Mutating a nanobody against a MarR family regulator

The target is a MarR family winged helix-turn-helix transcriptional regulator from Streptomycetaceae, and the binder is a 112-residue nanobody. Every structure here is modeled, and every binding outcome is a prediction drawn from those models rather than a measurement. Numbering runs sequentially along each chain.

Target: MTGEDLLRLLVRTQIHLWEAADSALRDTHDLPLARYLPMRVIEQVPDCRIQDIAEQLAITNSGASQAVDKIERSGHAQRRPNPTDRRSSVVELTASGRELLDAAAKTLDQEMRRNLKVLPETARRQMADSLEALLAPLPD

Starting nanobody: EVQLVESGGGLVQAGGSLRLSCVASGIRFMSLYMAWYRQPPGNERDWVATIFVSSTRYADSVKGRFTVSRDNAKNTLYLQMNSLEPEDTATYYCWDTFKRIWGQGTLVTVSS

Backbone model:
């Protein structure tokens, strides 16, 4: 297997798992995965800003801002003035946003477990180890 | 400028404990995917532990003795090292996996 073949396999695998997660969330909660992931970052990062979402998800600031706009319009998040930097705003989940996120997390976990069932537990651990090795710094 | 700074290293006798800290400056928040590595004298950097959000993984050589954790409010990553052995002697580095930046390192020396 060439390096290009491996890269293409990884890309197709990511797309497949993304589509499975996205379909499950849309079907059960009317919630695209592209909106779920920013909501999770908002929950996990204290005093979350648009830049934090963009950095954690490897998307543009514009893309993160558009996702937050959609989450706000649905009533699941709101922007507030940042008490430590008045030139920026903090994004926080509303009560309904936290409820949706918690319910969606269960759906996502169930769907991912179903998709990964073809791999024995040892194979899943080996895959995690390999992906982490690929994210490690390259030796000089 | 973005920097990760480790602290808490030092000289300790075998069987002892140390707690390492990694703090960030120039970034508001460490990536949710952080790791500890160590470089024994004259050797390559070896993976020690990973934390992704709340999920943790450990190298076999440290499992049961080391615990990685994070305090998101303080933007700080920790490595609690117990039952230290001379083989744990190394410079310890934190690694921000998404931003791909290293800390400066903190030396841990375990004497017999």
């Amino acid at each position: 297997m060439t390096g290009e073949d491996l890269l293409r396999l990884l890309v197709r695998t990511q797309i497949h798992l993304w589509e499975a997660a996205d379909s499950a969330l849309r079907d059960t909660h009317d919630l695209p995965l592209a909106r779920y992931l920013p909501m999770r970052v908002i929950e996990q990062v204290p005093d979350c800003r648009i830049q934090d979402i963009a950095e954690q998800l490897a998307i543009t600031n514009s893309g993160a801002s558009q996702a937050v706009d959609k989450i706000e319009r649905s009533g699941h998040a709101q922007r507030r003035p940042n008490p430590t930097d008045r030139r920026s705003s903090v994004v926080e989940l509303t009560a309904s946003g936290r409820e949706l996120l918690d319910a969606a997390a269960k759906t996502l976990d169930q769907e991912m477990r179903r998709n990964l069932k073809v791999l024995p537990e040892t194979a899943r651990r080996q895959m995690a180890d390999s992906l982490e090795a690929l994210l490690a710094p390259l030796p000089d | 400028e973005v920097q990760l700074v480790e602290s808490g290293g030092g000289l300790v006798q075998a069987g002892g404990s140390l707690r390492l800290s990694c703090v960030a400056s120039g970034i508001r928040f460490m990536s949710l995917y952080m790791a500890w590595y160590r470089q024994p004298p004259g050797n390559e950097r070896d993976w020690v532990a990973t934390i992704f959000v709340s999920s943790t993984r450990y190298a076999d050589s440290v499992k049961g003795r080391f615990t990685v954790s994070r305090d998101n409010a303080k933007n700080t990553l920790y490595l609690q090292m117990n039952s230290l052995e001379p083989e744990d002697t190394a410079t310890y580095y934190c690694w921000d996996t998404f931003k791909r930046i290293w800390g400066q390192g903190t030396l841990v020396t375990v004497s017999s």

The nanobody spans two patches. CDR1 lies along the target's stretch from Gln44 to Gln56, which includes a loop and the acidic Asp52. CDR2 reaches the target's Gln44 and the acidic Asp129 and Glu132 of its last helix, while CDR3 meets Glu55 and Leu135 through Pro137. Each mutant is built on the best design so far, the incumbent, and compared with it.

Mutant 1. Leu32Ser alters a CDR1 leucine that rests against target Gln44 and Gln56 and hydrogen-bonds to Gln56 through its backbone. Benchmarked against the incumbent, it ranks lower for predicted binding. Serine only grazes Gln56, and binder Val53 loses its hold on Gln44. The smaller side chain probably cannot cover the two glutamines.

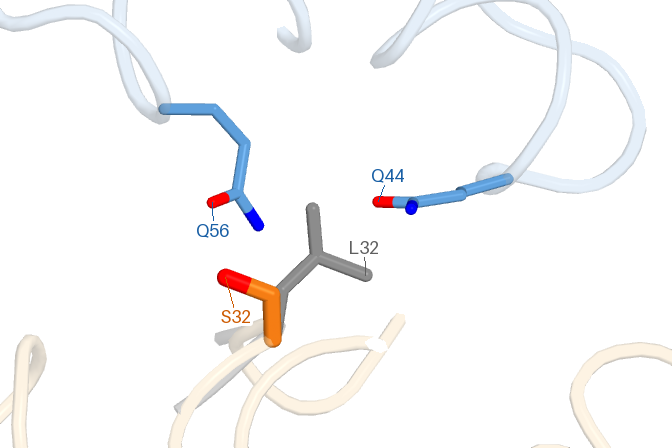
Leu32Ser beside target Gln44 and Gln56, with the old side chain gray, the new one orange and target residues blue. Dashes in these pictures mark polar contacts in a single prediction; the discussion ignores those that don't recur across predictions.

Mutant 2. Ser31Leu replaces a CDR1 serine that just brushes target Gln56. Predicted binding deteriorates sharply. Leucine makes no more contact than serine did, while binder Val53 and Asn72 stop packing on target Gln44 and Pro46, respectively. The added bulk may disturb how the loop sits.

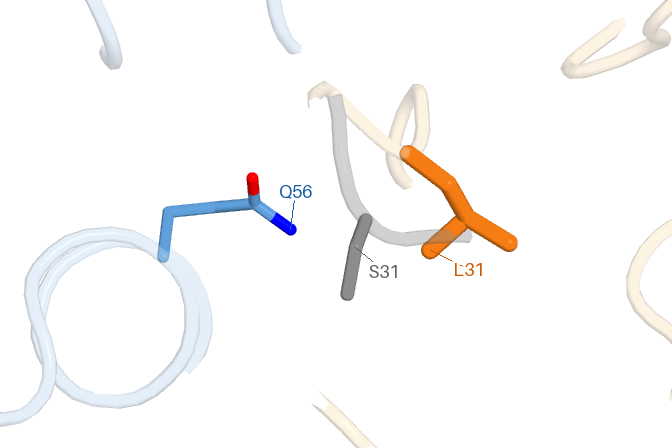
Ser31Leu near target Gln56.

Mutant 3. Arg28Ala comes with Arg100Trp. In CDR1, Arg28 forms a salt bridge with target Asp52, hydrogen-bonds to the Asp47 backbone and lies against Arg49 despite their like charges. In CDR3, Arg100 hydrogen-bonds to the target backbone at Leu135 and Ala136. With both mutations introduced, binding is expected to weaken greatly. No reliable pose emerges, and either lost arginine could be responsible.

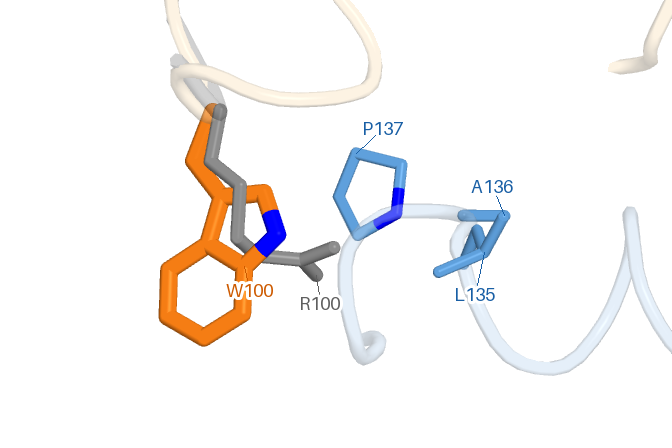
Arg100Trp laid onto the earlier design's pose, with target Leu135, Ala136 and Pro137.

Mutant 4. Ser31Glu puts a negative charge on the position that brushes target Gln56. Modeled affinity falls steeply. The pose is too uncertain to read contacts from. As with leucine, size may be the problem, perhaps compounded by the acidic residues on this part of the target.

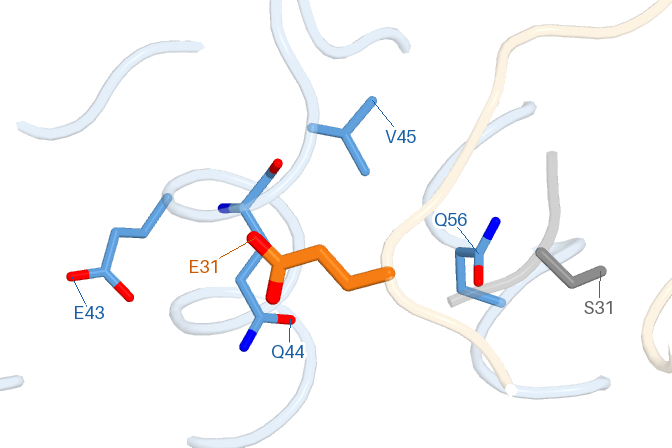
Ser31Glu laid onto the earlier design's pose, with target Glu43, Gln44, Val45 and Gln56.

Mutant 5. Arg28Lys changes the partner of target Asp52, and Phe29Thr replaces a CDR1 ring lying on target Val45 and Pro46. The predicted result is a loss relative to the incumbent. Lysine keeps all of the arginine's contacts, whereas threonine hardly reaches either nonpolar residue. Lost packing at 29 is the likelier cause, though the mutations are not separated.

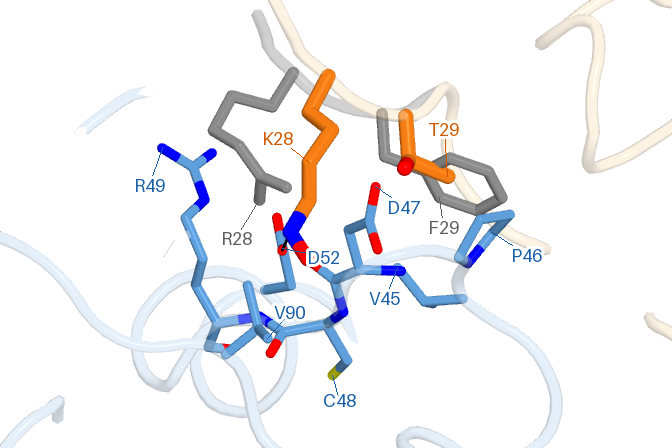
Arg28Lys and Phe29Thr with target Val45, Pro46, Asp47, Arg49 and Asp52.

Mutant 6. Arg28Asn, at the Asp52 salt bridge, is paired with Arg57Phe. In CDR2, Arg57 lies across target Ala128, Asp129 and Glu132, forming salt bridges with both acids. The mutant ranks far below the incumbent for predicted binding. It has no dependable pose, plausibly because each patch loses a complementary positive charge.

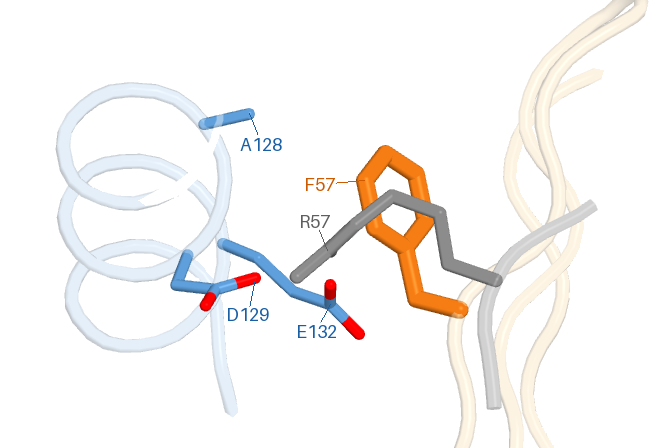
Arg57Phe with target Ala128, Asp129 and Glu132.

Mutant 7. Val53Phe enlarges a CDR2 residue resting on target Gln44, and Arg100Glu reverses the charge that meets the Leu135 and Ala136 backbone. Computed binding holds steady, and the incumbent stays. Phe53 only skims Gln44 and Glu100 finds no lasting partner, but binder Leu32 and Phe98 gain packing on target Val45 and Gln56, respectively. Either those gains compensate or Arg100's bonds contribute little.

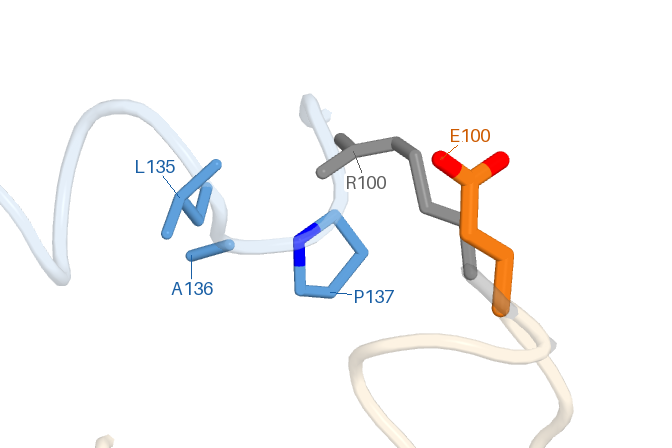
Arg100Glu with target Leu135, Ala136 and Pro137.

Mutant 8. Val53Ile lengthens the residue on target Gln44, and Thr97Val removes a CDR3 hydroxyl beside target Leu135. With these mutations, binding is expected to improve, and both carry forward in a new incumbent. Ile53 reaches target Arg40, Val97 stays on Leu135, and binder Asn72 adds a hydrogen bond to Gln44. Better nonpolar fit may outweigh what is lost: binder Tyr33's hydrogen bond to Glu132 and packing on Leu135, and Lys99's salt bridge to target Glu55. Neither mutation can be credited alone.

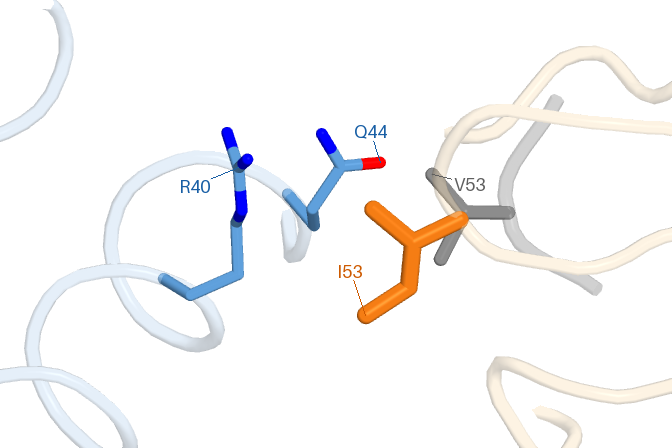
Val53Ile with target Arg40 and Gln44.

Mutant 9. Ser31Asn changes the serine by target Gln56, and Val97Thr restores the threonine on target Leu135. Predicted affinity drops heavily. Thr97 keeps its packing and Asn31 hydrogen-bonds to Gln56, but binder Met30 loses its backbone bond to Gln56 and Asn72 its added bond to Gln44. Binder Phe29 picks up a backbone bond to Gln56, suggesting that CDR1 shifts, though the reversion may also cost something.

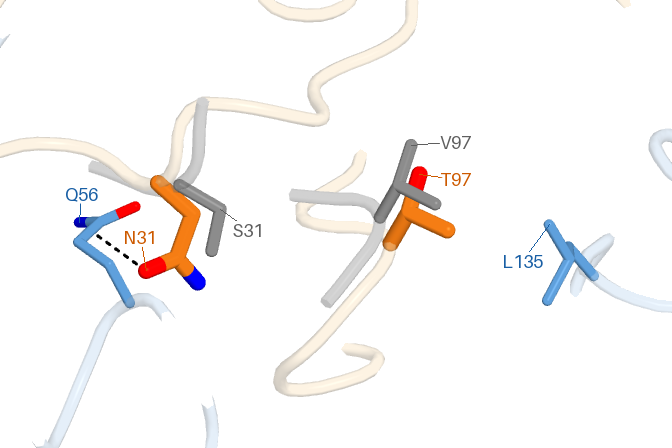
Val97Thr and Ser31Asn with target Leu135 and Gln56.

Mutant 10. Phe29Leu replaces the ring on target Val45 and Pro46, while Ser31Thr adds a methyl group near Gln56. The modeled result is a large loss of binding. Leu29 holds only Val45, and Thr31 remains marginal. Binder Thr50 leaves target Glu132 and Ile53 leaves Arg40, although Tyr33 and Lys99 recover their polar contacts. The pattern fits a poor tolerance for growth at 31, but Leu29 may share the blame.

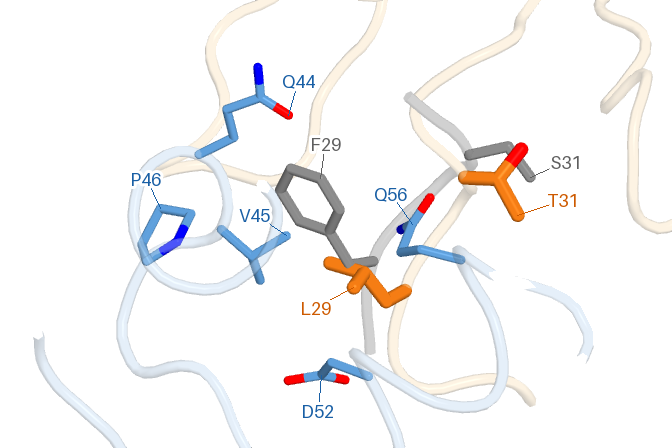
Phe29Leu and Ser31Thr with target Val45, Pro46 and Gln56.

Mutant 11. Arg57Tyr alters the arginine that bridges target Asp129 and Glu132. Against the incumbent, it ranks lower for predicted binding. Tyrosine merely brushes target Arg125, and binder Thr50 stops packing on Glu132. New packing by binder Trp47 on Arg125 and Arg100 on Leu135 apparently cannot replace two salt bridges.

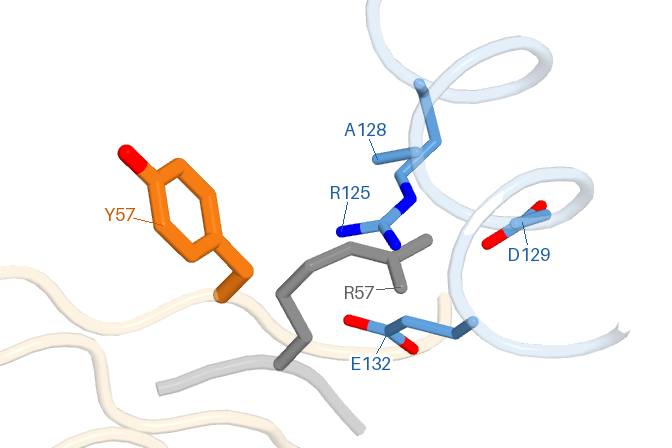
Arg57Tyr with target Arg125, Ala128, Asp129 and Glu132.

Mutant 12. Phe29Tyr adds a hydroxyl to the ring on target Val45 and Pro46, and Val97Gln makes the residue on Leu135 polar. Computed binding deteriorates markedly. Tyr29 keeps its packing, reaches Asp52 and hydrogen-bonds to the Pro46 backbone. Gln97, however, scarcely meets target Glu132 or Leu135, and binder Leu32 and Asn72 each lose a contact with Gln44. Glutamine may suit its nonpolar neighbor poorly, but its effect is not isolated.

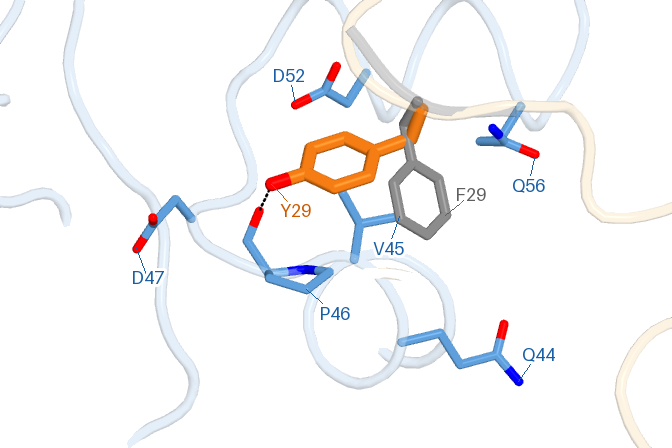
Phe29Tyr with target Val45, Pro46, Asp47 and Asp52.

Mutant 13. Phe29Met trades the ring on target Val45 and Pro46 for a flexible nonpolar chain. With it, binding is expected to improve, and Met29 joins Ile53 and Val97 in the incumbent. Methionine packs only on Val45. Binder Lys99 regains its salt bridge to target Glu55, while Asn72 loses its added bond to Gln44. Flexibility may help the loop settle, but the contacts do not explain the gain, since mutant 10 shows similar changes at 29 and 99.

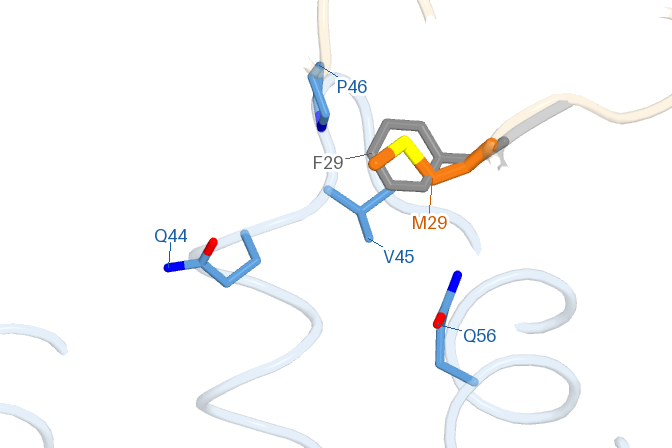
Phe29Met with target Gln44, Val45, Pro46 and Gln56.

Mutant 14. Trp95Val shrinks a CDR3 residue that now rests on target Ala136. Predicted affinity falls a long way. Valine makes no sustained target contact, and binder Lys99's salt bridge to Glu55 disappears. The large ring probably both reaches the target and supports the shape of CDR3.

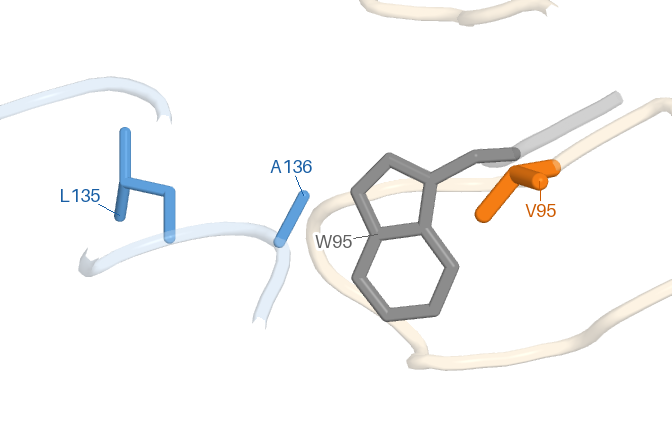
Trp95Val with target Leu135 and Ala136.

Mutant 15. Arg57Trp replaces the arginine that lies on target Ala128 and pairs with Asp129 and Glu132. The prediction is a large loss relative to the incumbent. Tryptophan only grazes Glu132, though binder Tyr33 and Arg100 gain hydrogen bonds to Glu132 and the Ala136 backbone, respectively. As with tyrosine, a neutral ring seems a poor substitute for charge.

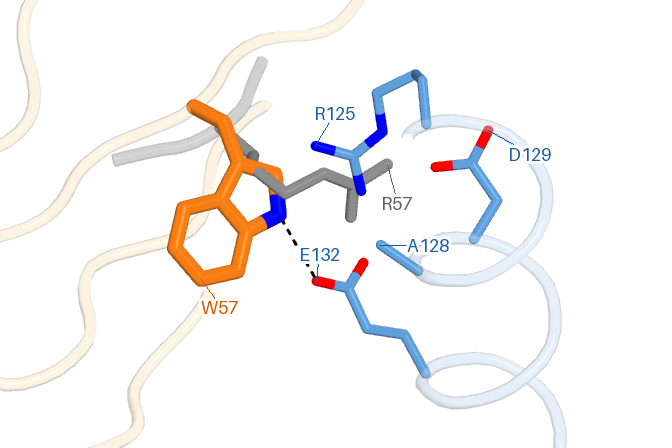
Arg57Trp with target Arg125, Ala128, Asp129 and Glu132.

Mutant 16. Arg28Ala, now alone, removes the side chain that engages target Asp47, Arg49 and Asp52. It ranks far lower for predicted binding. Alanine retains only a faint contact with Arg49. Binder Ile53 leaves target Arg40 and Trp95 leaves Ala136, and a few gains near the last helix do not compensate. Arg28 appears to anchor CDR1, and its loss could be enough to account for mutant 3.

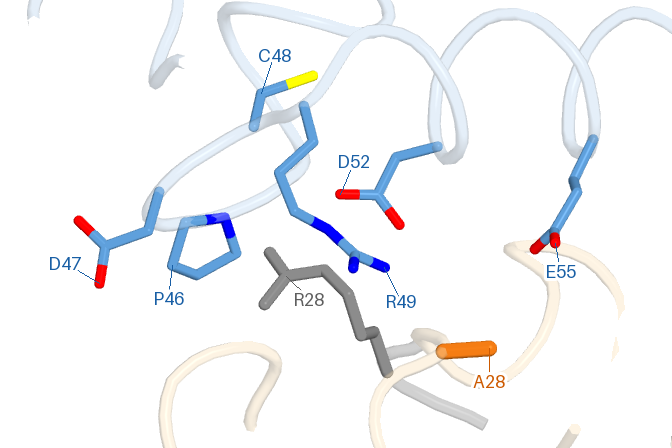
Arg28Ala with target Asp47, Arg49 and Asp52.

Mutant 17. Leu32Val shortens the residue on target Gln44 and Gln56, and Ile53Leu moves the branch of the one on Arg40 and Gln44. Modeled binding deteriorates severely. Val32 barely reaches either glutamine, Leu53 only skims Gln44, and binder Thr50 and Arg57 lose contacts on the last helix. Shape seems to matter as well as hydrophobicity, though the two mutations cannot be weighed separately.

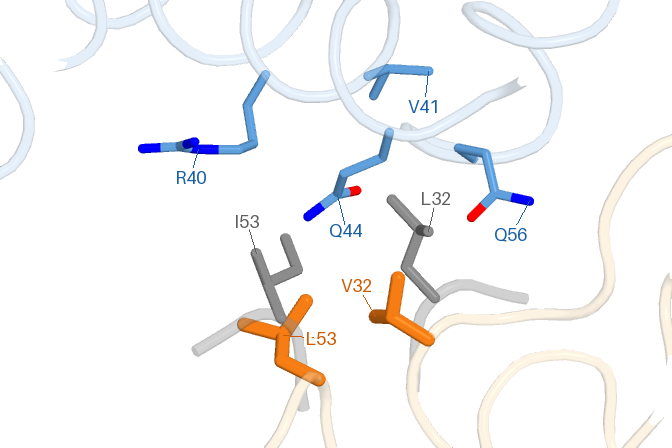
Leu32Val and Ile53Leu with target Arg40, Val41, Gln44 and Gln56.

The best design overall is mutant 13, carrying Phe29Met, Val53Ile and Thr97Val. It is predicted to bind far better than the starting nanobody, with a confidently modeled interface.

Final nanobody: EVQLVESGGGLVQAGGSLRLSCVASGIRMMSLYMAWYRQPPGNERDWVATIFISSTRYADSVKGRFTVSRDNAKNTLYLQMNSLEPEDTATYYCWDVFKRIWGQGTLVTVSS

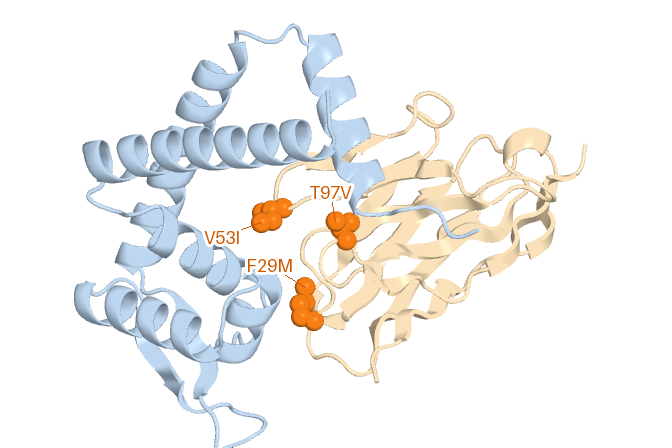
The final complex, with the target pale blue, the binder pale orange and side chains that differ from the start as orange spheres.

For this target, the predictions favor a long, positively charged side chain at each patch: binder Arg28 against target Asp52 and the Asp47 backbone, and Arg57 against Asp129 and Glu132. They also favor well-fitted nonpolar residues, with Met29 on target Val45, Leu32 on Gln44 and Gln56, Ile53 on Arg40 and Gln44, and the bulky Trp95 on Ala136. Valine is the favored choice at 97, though its benefit is never separated from that of Ile53. Binder Thr50, Asn72 and Lys99 add polar contacts, while Arg100 looks more negotiable.

The predictions argue against removing the charge at 28, placing aromatic rings at 57, or shrinking 32 or 95. They also favor leaving Ser31 alone: it hardly touches the target, yet every mutant with a larger residue there is predicted to bind much more weakly.